User: The target is ribosome maturation factor RimP from Anaerobiospirillum.

Target sequence: MAGSLEQKLQELVEPIVQSYGLTLWGLRYRVGRSNAHLQIFVEGENGVDAEACGEITNVLSPLLDTADLIDPAYILEVSSPGLDRILFTREQMLQSVGQEVSVNLKIVTEGRRKIEGLLKAVADDGTLTIEDKTHHQDHLVAFENVSVARIVPDYSSLL

Starting minibinder: HLTAEEARRILLEEFDRRDVYQIDVYHIFVGGRWVTTFYYYAKDGSLLDKLVTEDVPRDDIIRILRELVDRLGRVRRIVIIR

Predicted structure:
Amino acid sequence: MAGSLEQKLQELVEPIVQSYGLTLWGLRYRVGRSNAHLQIFVEGENGVDAEACGEITNVLSPLLDTADLIDPAYILEVSSPGLDRILFTREQMLQSVGQEVSVNLKIVTEGRRKIEGLLKAVADDGTLTIEDKTHHQDHLVAFENVSVARIVPDYSSLL
Amino acid sequence: HLTAEEARRILLEEFDRRDVYQIDVYHIFVGGRWVTTFYYYAKDGSLLDKLVTEDVPRDDIIRILRELVDRLGRVRRIVIIR
């Protein structure tokens, strides 16, 4: 089905982010009981400053109002992805092979809702191979079963 | 500088008394601390006032904004730079 709400939001947002010389890393739309939260993650080769984020929101706010895509009251957030960035696409996951990841599952599998470990591979069909360091075995996670995937920062190098 | 509860109280009073249409929130790490600035605007786009806090965690800022959204029906934006 074309035109999921997040797809429609991405089509509106991405050209605007690009016009400020930034890249849309991804977006998340979450709906609570009485309000919603649209997070837009942007990155740039030389970092992201607050002025660019503010200007993006000034352009987006009236467009979102006119498109009437978001029914409840909402918070619009524009920020960089951070050290523990969410991985939205297969390409982003491929680029992250060799890093520690945390994956929340849509469907509980073998009593687990969350898998954390080394991302070893991403198959052509998007299946993730994640090494469980505790049990020395690999977990296979279908792309479709990923609710949220995040980088886990390397804590051994913290200063 | 204002605590999170003081900022919350002031913003709620402003929203009760004035024709606030939009609030812009900048939560920026500067000078070794998190500084949060709330700019609030009338429907015609004019700036009504601003409020500044320091060292209020992001989660508390979001909690305040969700309460404000419940009263107005919408809060337009937060800009967070990390």

Every structure and binding outcome here is predicted rather than measured.

The first round swaps binder glycine 73 to isoleucine, isoleucine 78 to asparagine and isoleucine 80 to methionine. Gly73 shares a backbone hydrogen bond with target Ala73, while the isoleucines graze the target strand around Val78. How does predicted affinity change?

Model: It falls sharply, and the binder cannot be placed reliably. No single swap can be blamed, and the start remains the incumbent.

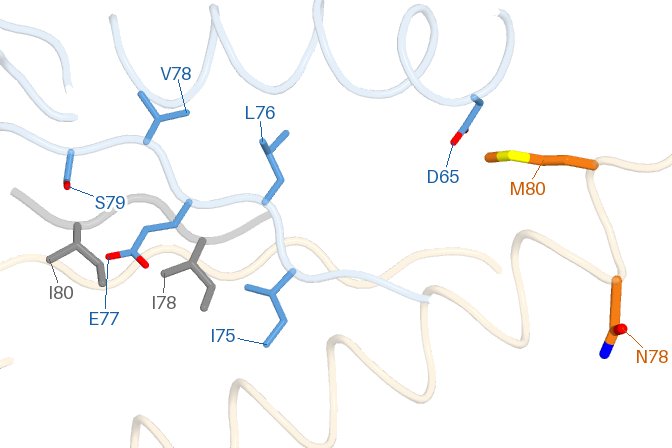
Isoleucine 78 to asparagine and isoleucine 80 to methionine, overlaid on the earlier pose near target Leu76 through Ser79, with old side chains gray, new ones orange and target residues blue. Here and below, any dashes link polar atoms that lie close in one sampled model; only those that persist from model to model count as bonds in the text.

User: Binder Ile62 lightly touches target His37 and Ile75. Does binding get better or worse with isoleucine 62 to phenylalanine?

Model: Worse, the prediction says. The ring rests against target His37 and Glu77, but binder Leu65 loses target Ile75, suggesting that the bulk unseats this helix.

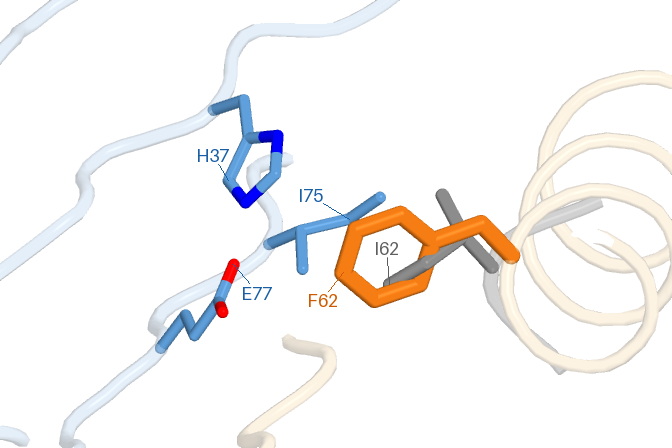
Isoleucine 62 to phenylalanine, beside target His37, Ile75 and Glu77.

User: Binder Val79, in the last strand, grazes target Val78. Is binding preserved with valine 79 to leucine?

Model: Yes, essentially preserved in the model. Leucine reaches target Glu77 while binder Gly73 loses its backbone bond, perhaps an even trade. The incumbent keeps valine.

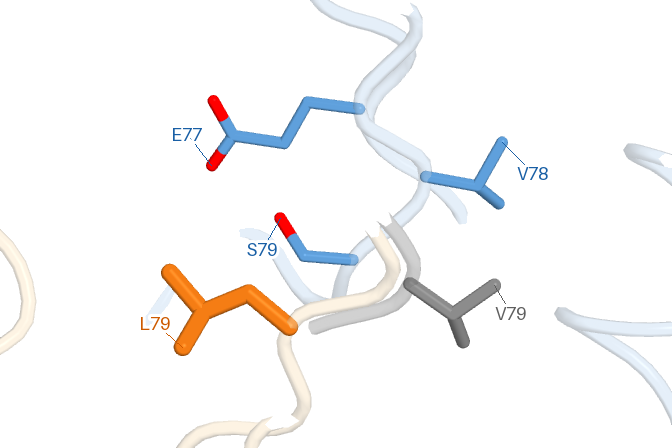
Valine 79 to leucine, near target Glu77, Val78 and Ser79.

User: Binder Ile81 has no lasting target contact. With isoleucine 81 to arginine, is binding tightened or loosened?

Model: Loosened, by the look of the prediction. No dependable pose emerges, so contacts cannot explain why.

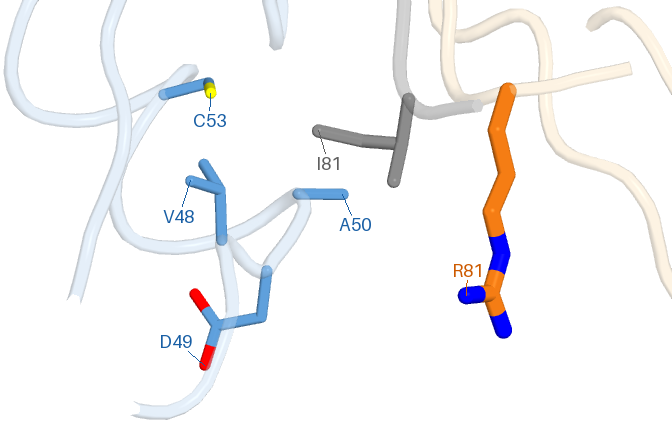
Isoleucine 81 to arginine, overlaid on the earlier pose near target Val48, Asp49 and Ala50.

User: On the binder's second helix, Arg58 forms a salt bridge with target Glu77. Describe the effect of arginine 58 to tyrosine.

Model: Predicted affinity rises, making this the incumbent. Tyrosine both hydrogen-bonds to Glu77 and lies against it, although binder Gly73 loses its backbone bond. A rigid ring may cover this surface better than a flexible charged chain.

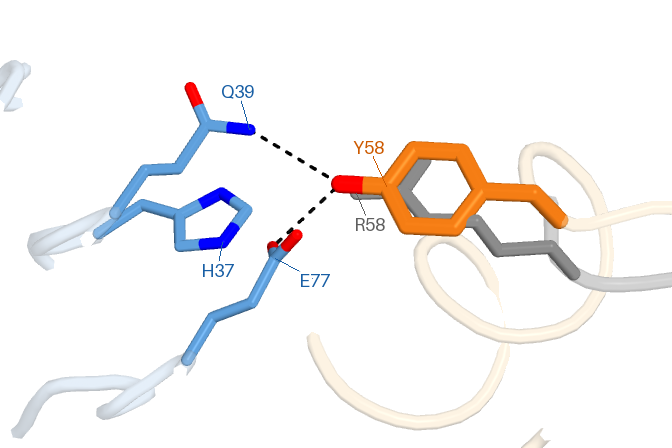
Arginine 58 to tyrosine, beside target His37, Gln39 and Glu77.

User: Next come tyrosine 58 to lysine, glycine 73 to leucine and arginine 76 to leucine. Of these binder residues, only Tyr58 now holds the target, at Glu77. Is binding better or worse?

Model: Much worse, as predicted, with no trustworthy pose. Losing the ring may contribute, but the three effects cannot be separated.

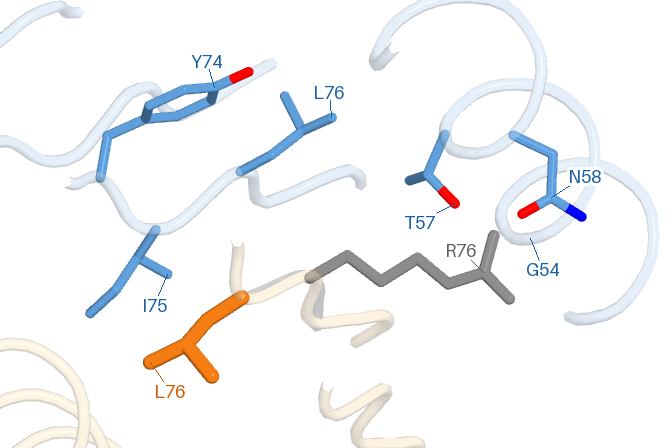
Arginine 76 to leucine, overlaid on the earlier pose near target Thr57, Asn58 and Tyr74.

User: Is binding preserved with arginine 74 to asparagine, valine 75 to tyrosine and valine 79 to threonine? None of these binder positions currently makes a stable contact.

Model: No, predicted binding is reduced. Asn74 and Tyr75 only skim target Pro72 and Tyr74, and Thr79 skims target Val78. Binder Arg66 gains contact with target Asn35, leaving the decline unexplained.

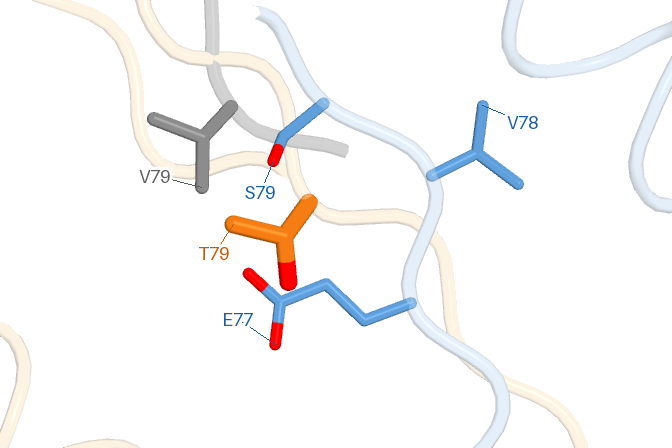
Valine 79 to threonine, near target Glu77, Val78 and Ser79.

User: Binder Leu72, in the second helix, has no persistent target partner. Does leucine 72 to valine tighten or loosen binding?

Model: It loosens in the model. Valine finds no partner either, so contacts offer no explanation, though its weaker preference for helices could matter.

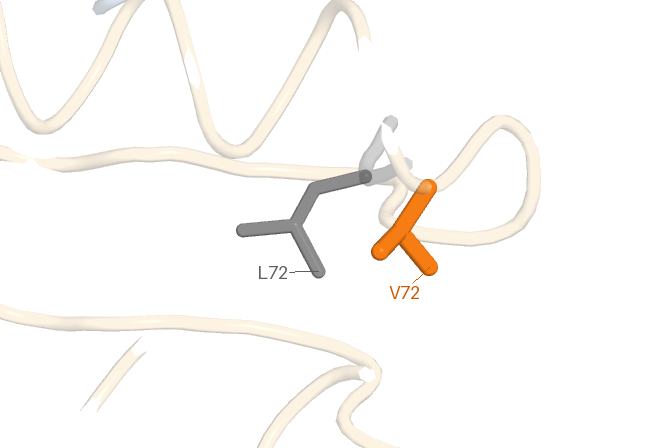
Leucine 72 to valine, with no target residue close enough to show.

User: Binder Arg76 also lacks a steady partner at present. Describe the effect of arginine 76 to glutamate.

Model: Predicted affinity falls. Glutamate sits near target Asp65, and the two negative charges probably repel.

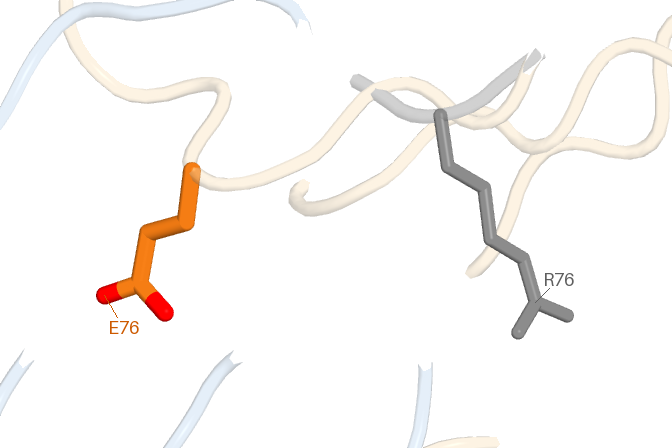
Arginine 76 to glutamate, with no target residue drawn.

User: Does binding get better or worse with valine 56 to isoleucine, isoleucine 78 to leucine and isoleucine 80 to valine? None of these binder residues consistently touches the target.

Model: Better, according to the prediction, and all three enter the incumbent. The pose shifts: Leu78 makes backbone hydrogen bonds with target Leu76 and Val78, and Val80 with target Val78 and Ser80. Both side chains meet target Glu77, while binder Ile56 has no steady contact. Pairing strand with strand probably explains the gain, though no swap earns individual credit.

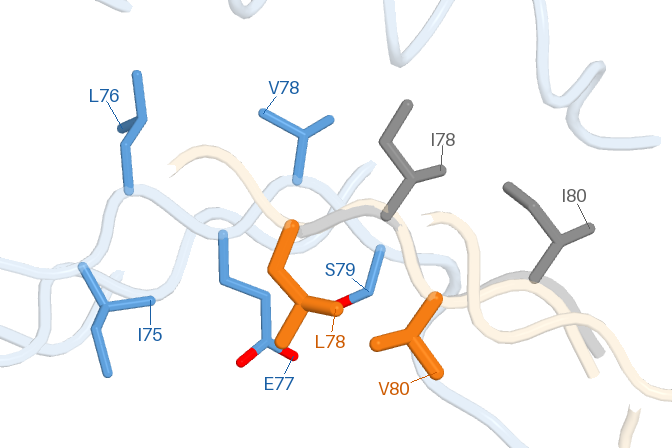
Isoleucine 78 to leucine and isoleucine 80 to valine, along target Ile75 through Ser79.

User: Binder Val79 now nestles against target Ala50 and Cys53. Is binding preserved with valine 79 to arginine?

Model: No, modelled binding is reduced. Arginine hydrogen-bonds to target Thr57, Asn58 and Ser61, and the strand pairing slips, bringing binder Val80 opposite target Leu76. The new polar bonds apparently do not repay leaving that small nonpolar patch.

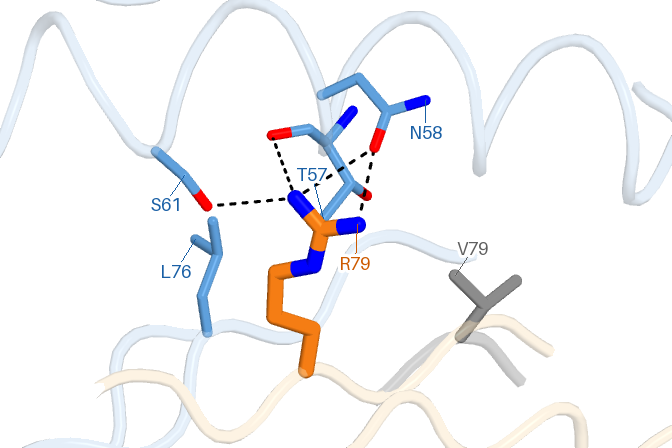
Valine 79 to arginine, near target Thr57, Asn58 and Ser61.

User: Binder Leu78 pairs with the target strand and leans on its Glu77. With leucine 78 to valine, is binding tightened or loosened?

Model: Loosened, going by the prediction. Valine keeps those contacts and adds target Ile75, but binder Val75 loses target Tyr74. Branching next to the backbone may subtly disturb the fit.

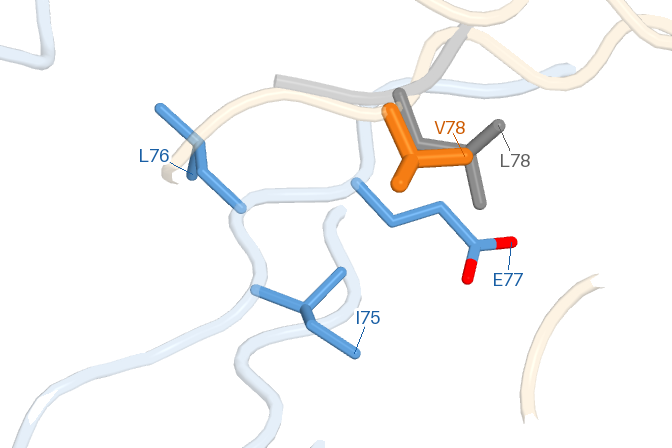
Leucine 78 to valine, beside target Ile75, Leu76 and Glu77.

User: Binder Val69 touches target Asn35, Ala73 and Tyr74; Arg77 touches target Thr57, Asn58 and Leu76; Val79 touches target Ala50 and Cys53. Describe the effect of valine 69 to leucine, arginine 77 to glutamine and valine 79 to leucine.

Model: Predicted affinity falls steeply. Leu69 keeps the same partners and Gln77 bonds through its backbone to target Leu76, but Leu79 loses target Ala50 and only brushes Cys53. Leucine, tolerated at 79 in an earlier pose, may be too large in this one, though this round cannot isolate it.

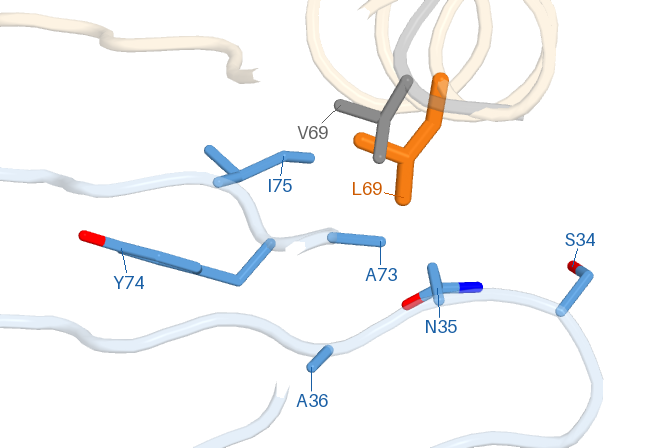
Valine 69 to leucine, near target Asn35, Ala73 and Tyr74.

User: Is binding better or worse with arginine 77 to glutamine alone? That binder arginine hydrogen-bonds to target Asn58.

Model: Most likely neither, on this prediction, and the incumbent stays. Glutamine hydrogen-bonds to target Thr57 instead. The previous drop therefore probably involves one or both leucines.

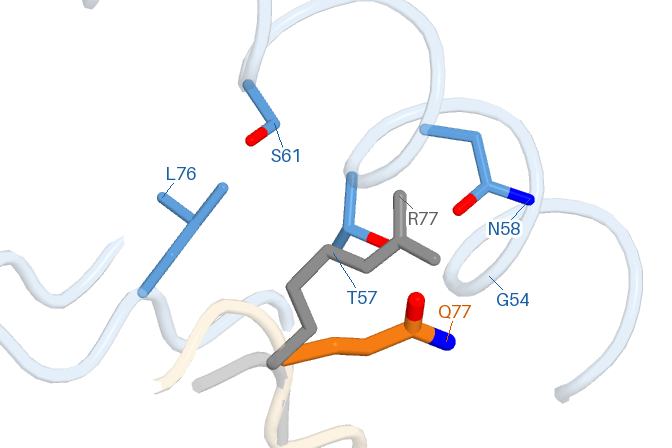
Arginine 77 to glutamine, beside target Thr57, Asn58 and Ser61.

User: Binder Arg76 now shares backbone bonds with target Tyr74 and Leu76. Is binding preserved with arginine 76 to valine?

Model: Preserved and improved in the model, giving a new incumbent. Both bonds remain, binder Val75 gains one with target Pro72, and binder Ile62 meets target Ile75, although binder Asp70 releases target Ser34. Valine favors strands and may steady the paired edge.

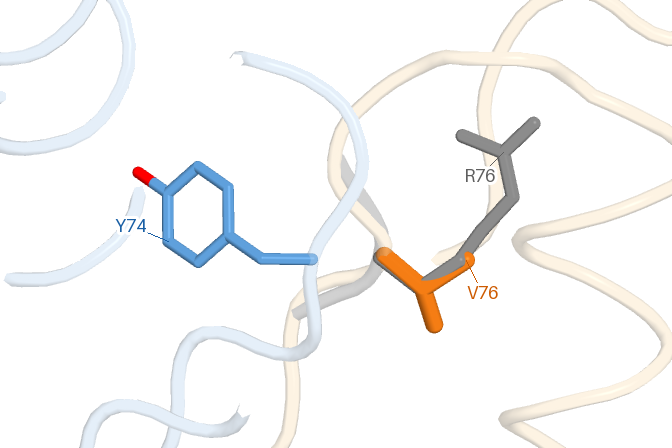
Arginine 76 to valine, beside target Tyr74.

User: Binder Tyr58 hydrogen-bonds to target Gln39 and Glu77. Does tyrosine 58 to histidine tighten or loosen binding?

Model: Seemingly neither, as modelled, so tyrosine stays. Histidine only grazes those residues, suggesting that a polar ring may matter more than the particular hydrogen bonds.

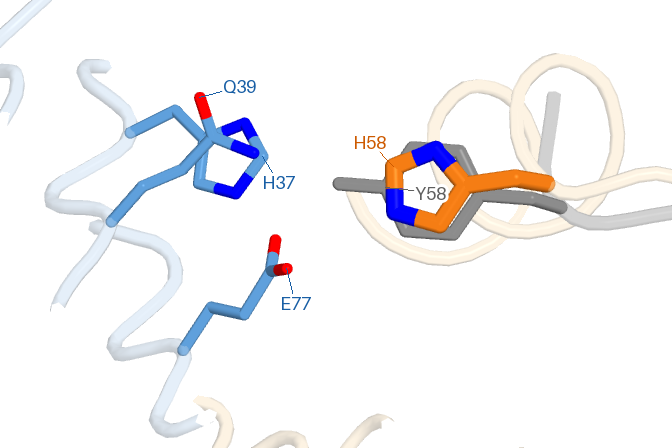
Tyrosine 58 to histidine, near target His37, Gln39 and Glu77.

User: Binder Val75 contacts target Pro72, Tyr74 and Leu76, while binder Leu78 and Val80 pair with the target strand. Describe the effect of valine 75 to proline, leucine 78 to serine and valine 80 to isoleucine.

Model: Predicted affinity holds steady, and the incumbent stands. Proline, lacking an amide hydrogen, loses the bond to target Pro72. Ser78 trades packing for an extra hydrogen bond to target Leu76, and Ile80 keeps valine's contacts. The surviving strand pairing may cushion these swaps, or their effects may cancel.

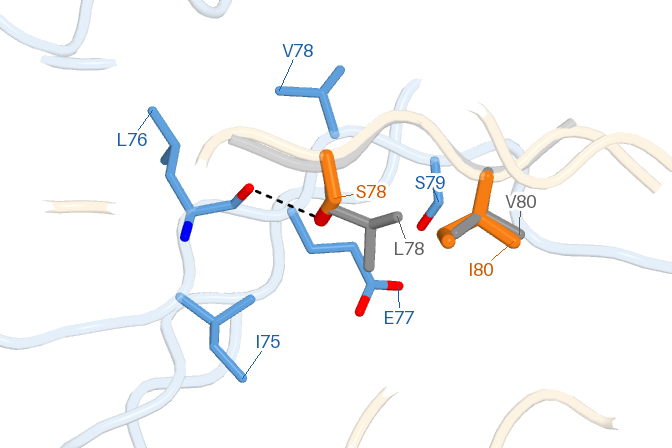
Leucine 78 to serine and valine 80 to isoleucine, along target Ile75 through Ser79.

User: Which design is best overall?

Model: The incumbent carrying Ile56, Tyr58, Val76, Leu78 and Val80. It has a confidently modelled interface and is predicted to bind far better than the start.

Its sequence: HLTAEEARRILLEEFDRRDVYQIDVYHIFVGGRWVTTFYYYAKDGSLLDKLVTEDIPYDDIIRILRELVDRLGRVVRLVVIR

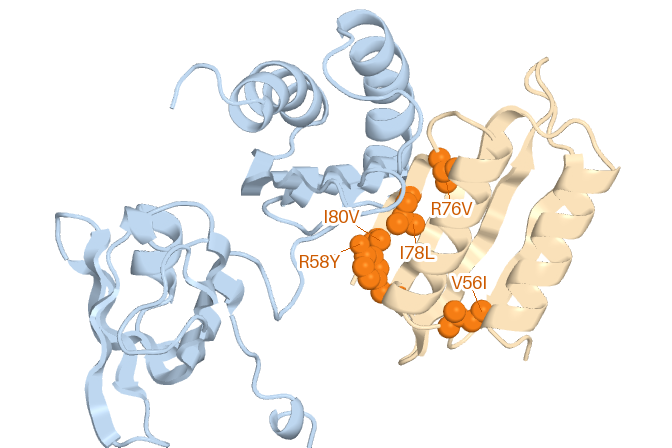
The final complex, with the target pale blue, the binder pale orange and side chains that differ from the start as orange spheres.

User: What does this target want from a binder?

Model: The predictions favor a strand whose positions 76, 78 and 80 pair with the target backbone from Tyr74 to Ser80. Valine suits binder position 76, leucine beats valine at 78, and valine or perhaps isoleucine serves at 80. Between them, arginine or glutamine at 77 hydrogen-bonds to the target helix, while a compact valine at 79 covers target Ala50 and Cys53.

On the binder helix, they favor a polar ring at 58 facing target Glu77, aliphatic side chains at 62 and 65 against target Ile75, and Arg66, Val69 and Asp70 around target Asn35.

They disfavor phenylalanine at binder position 62, valine at 72, glutamate at 76 and arginine at 79 or 81, where the best design's isoleucine rests on target Val48 and Ala50.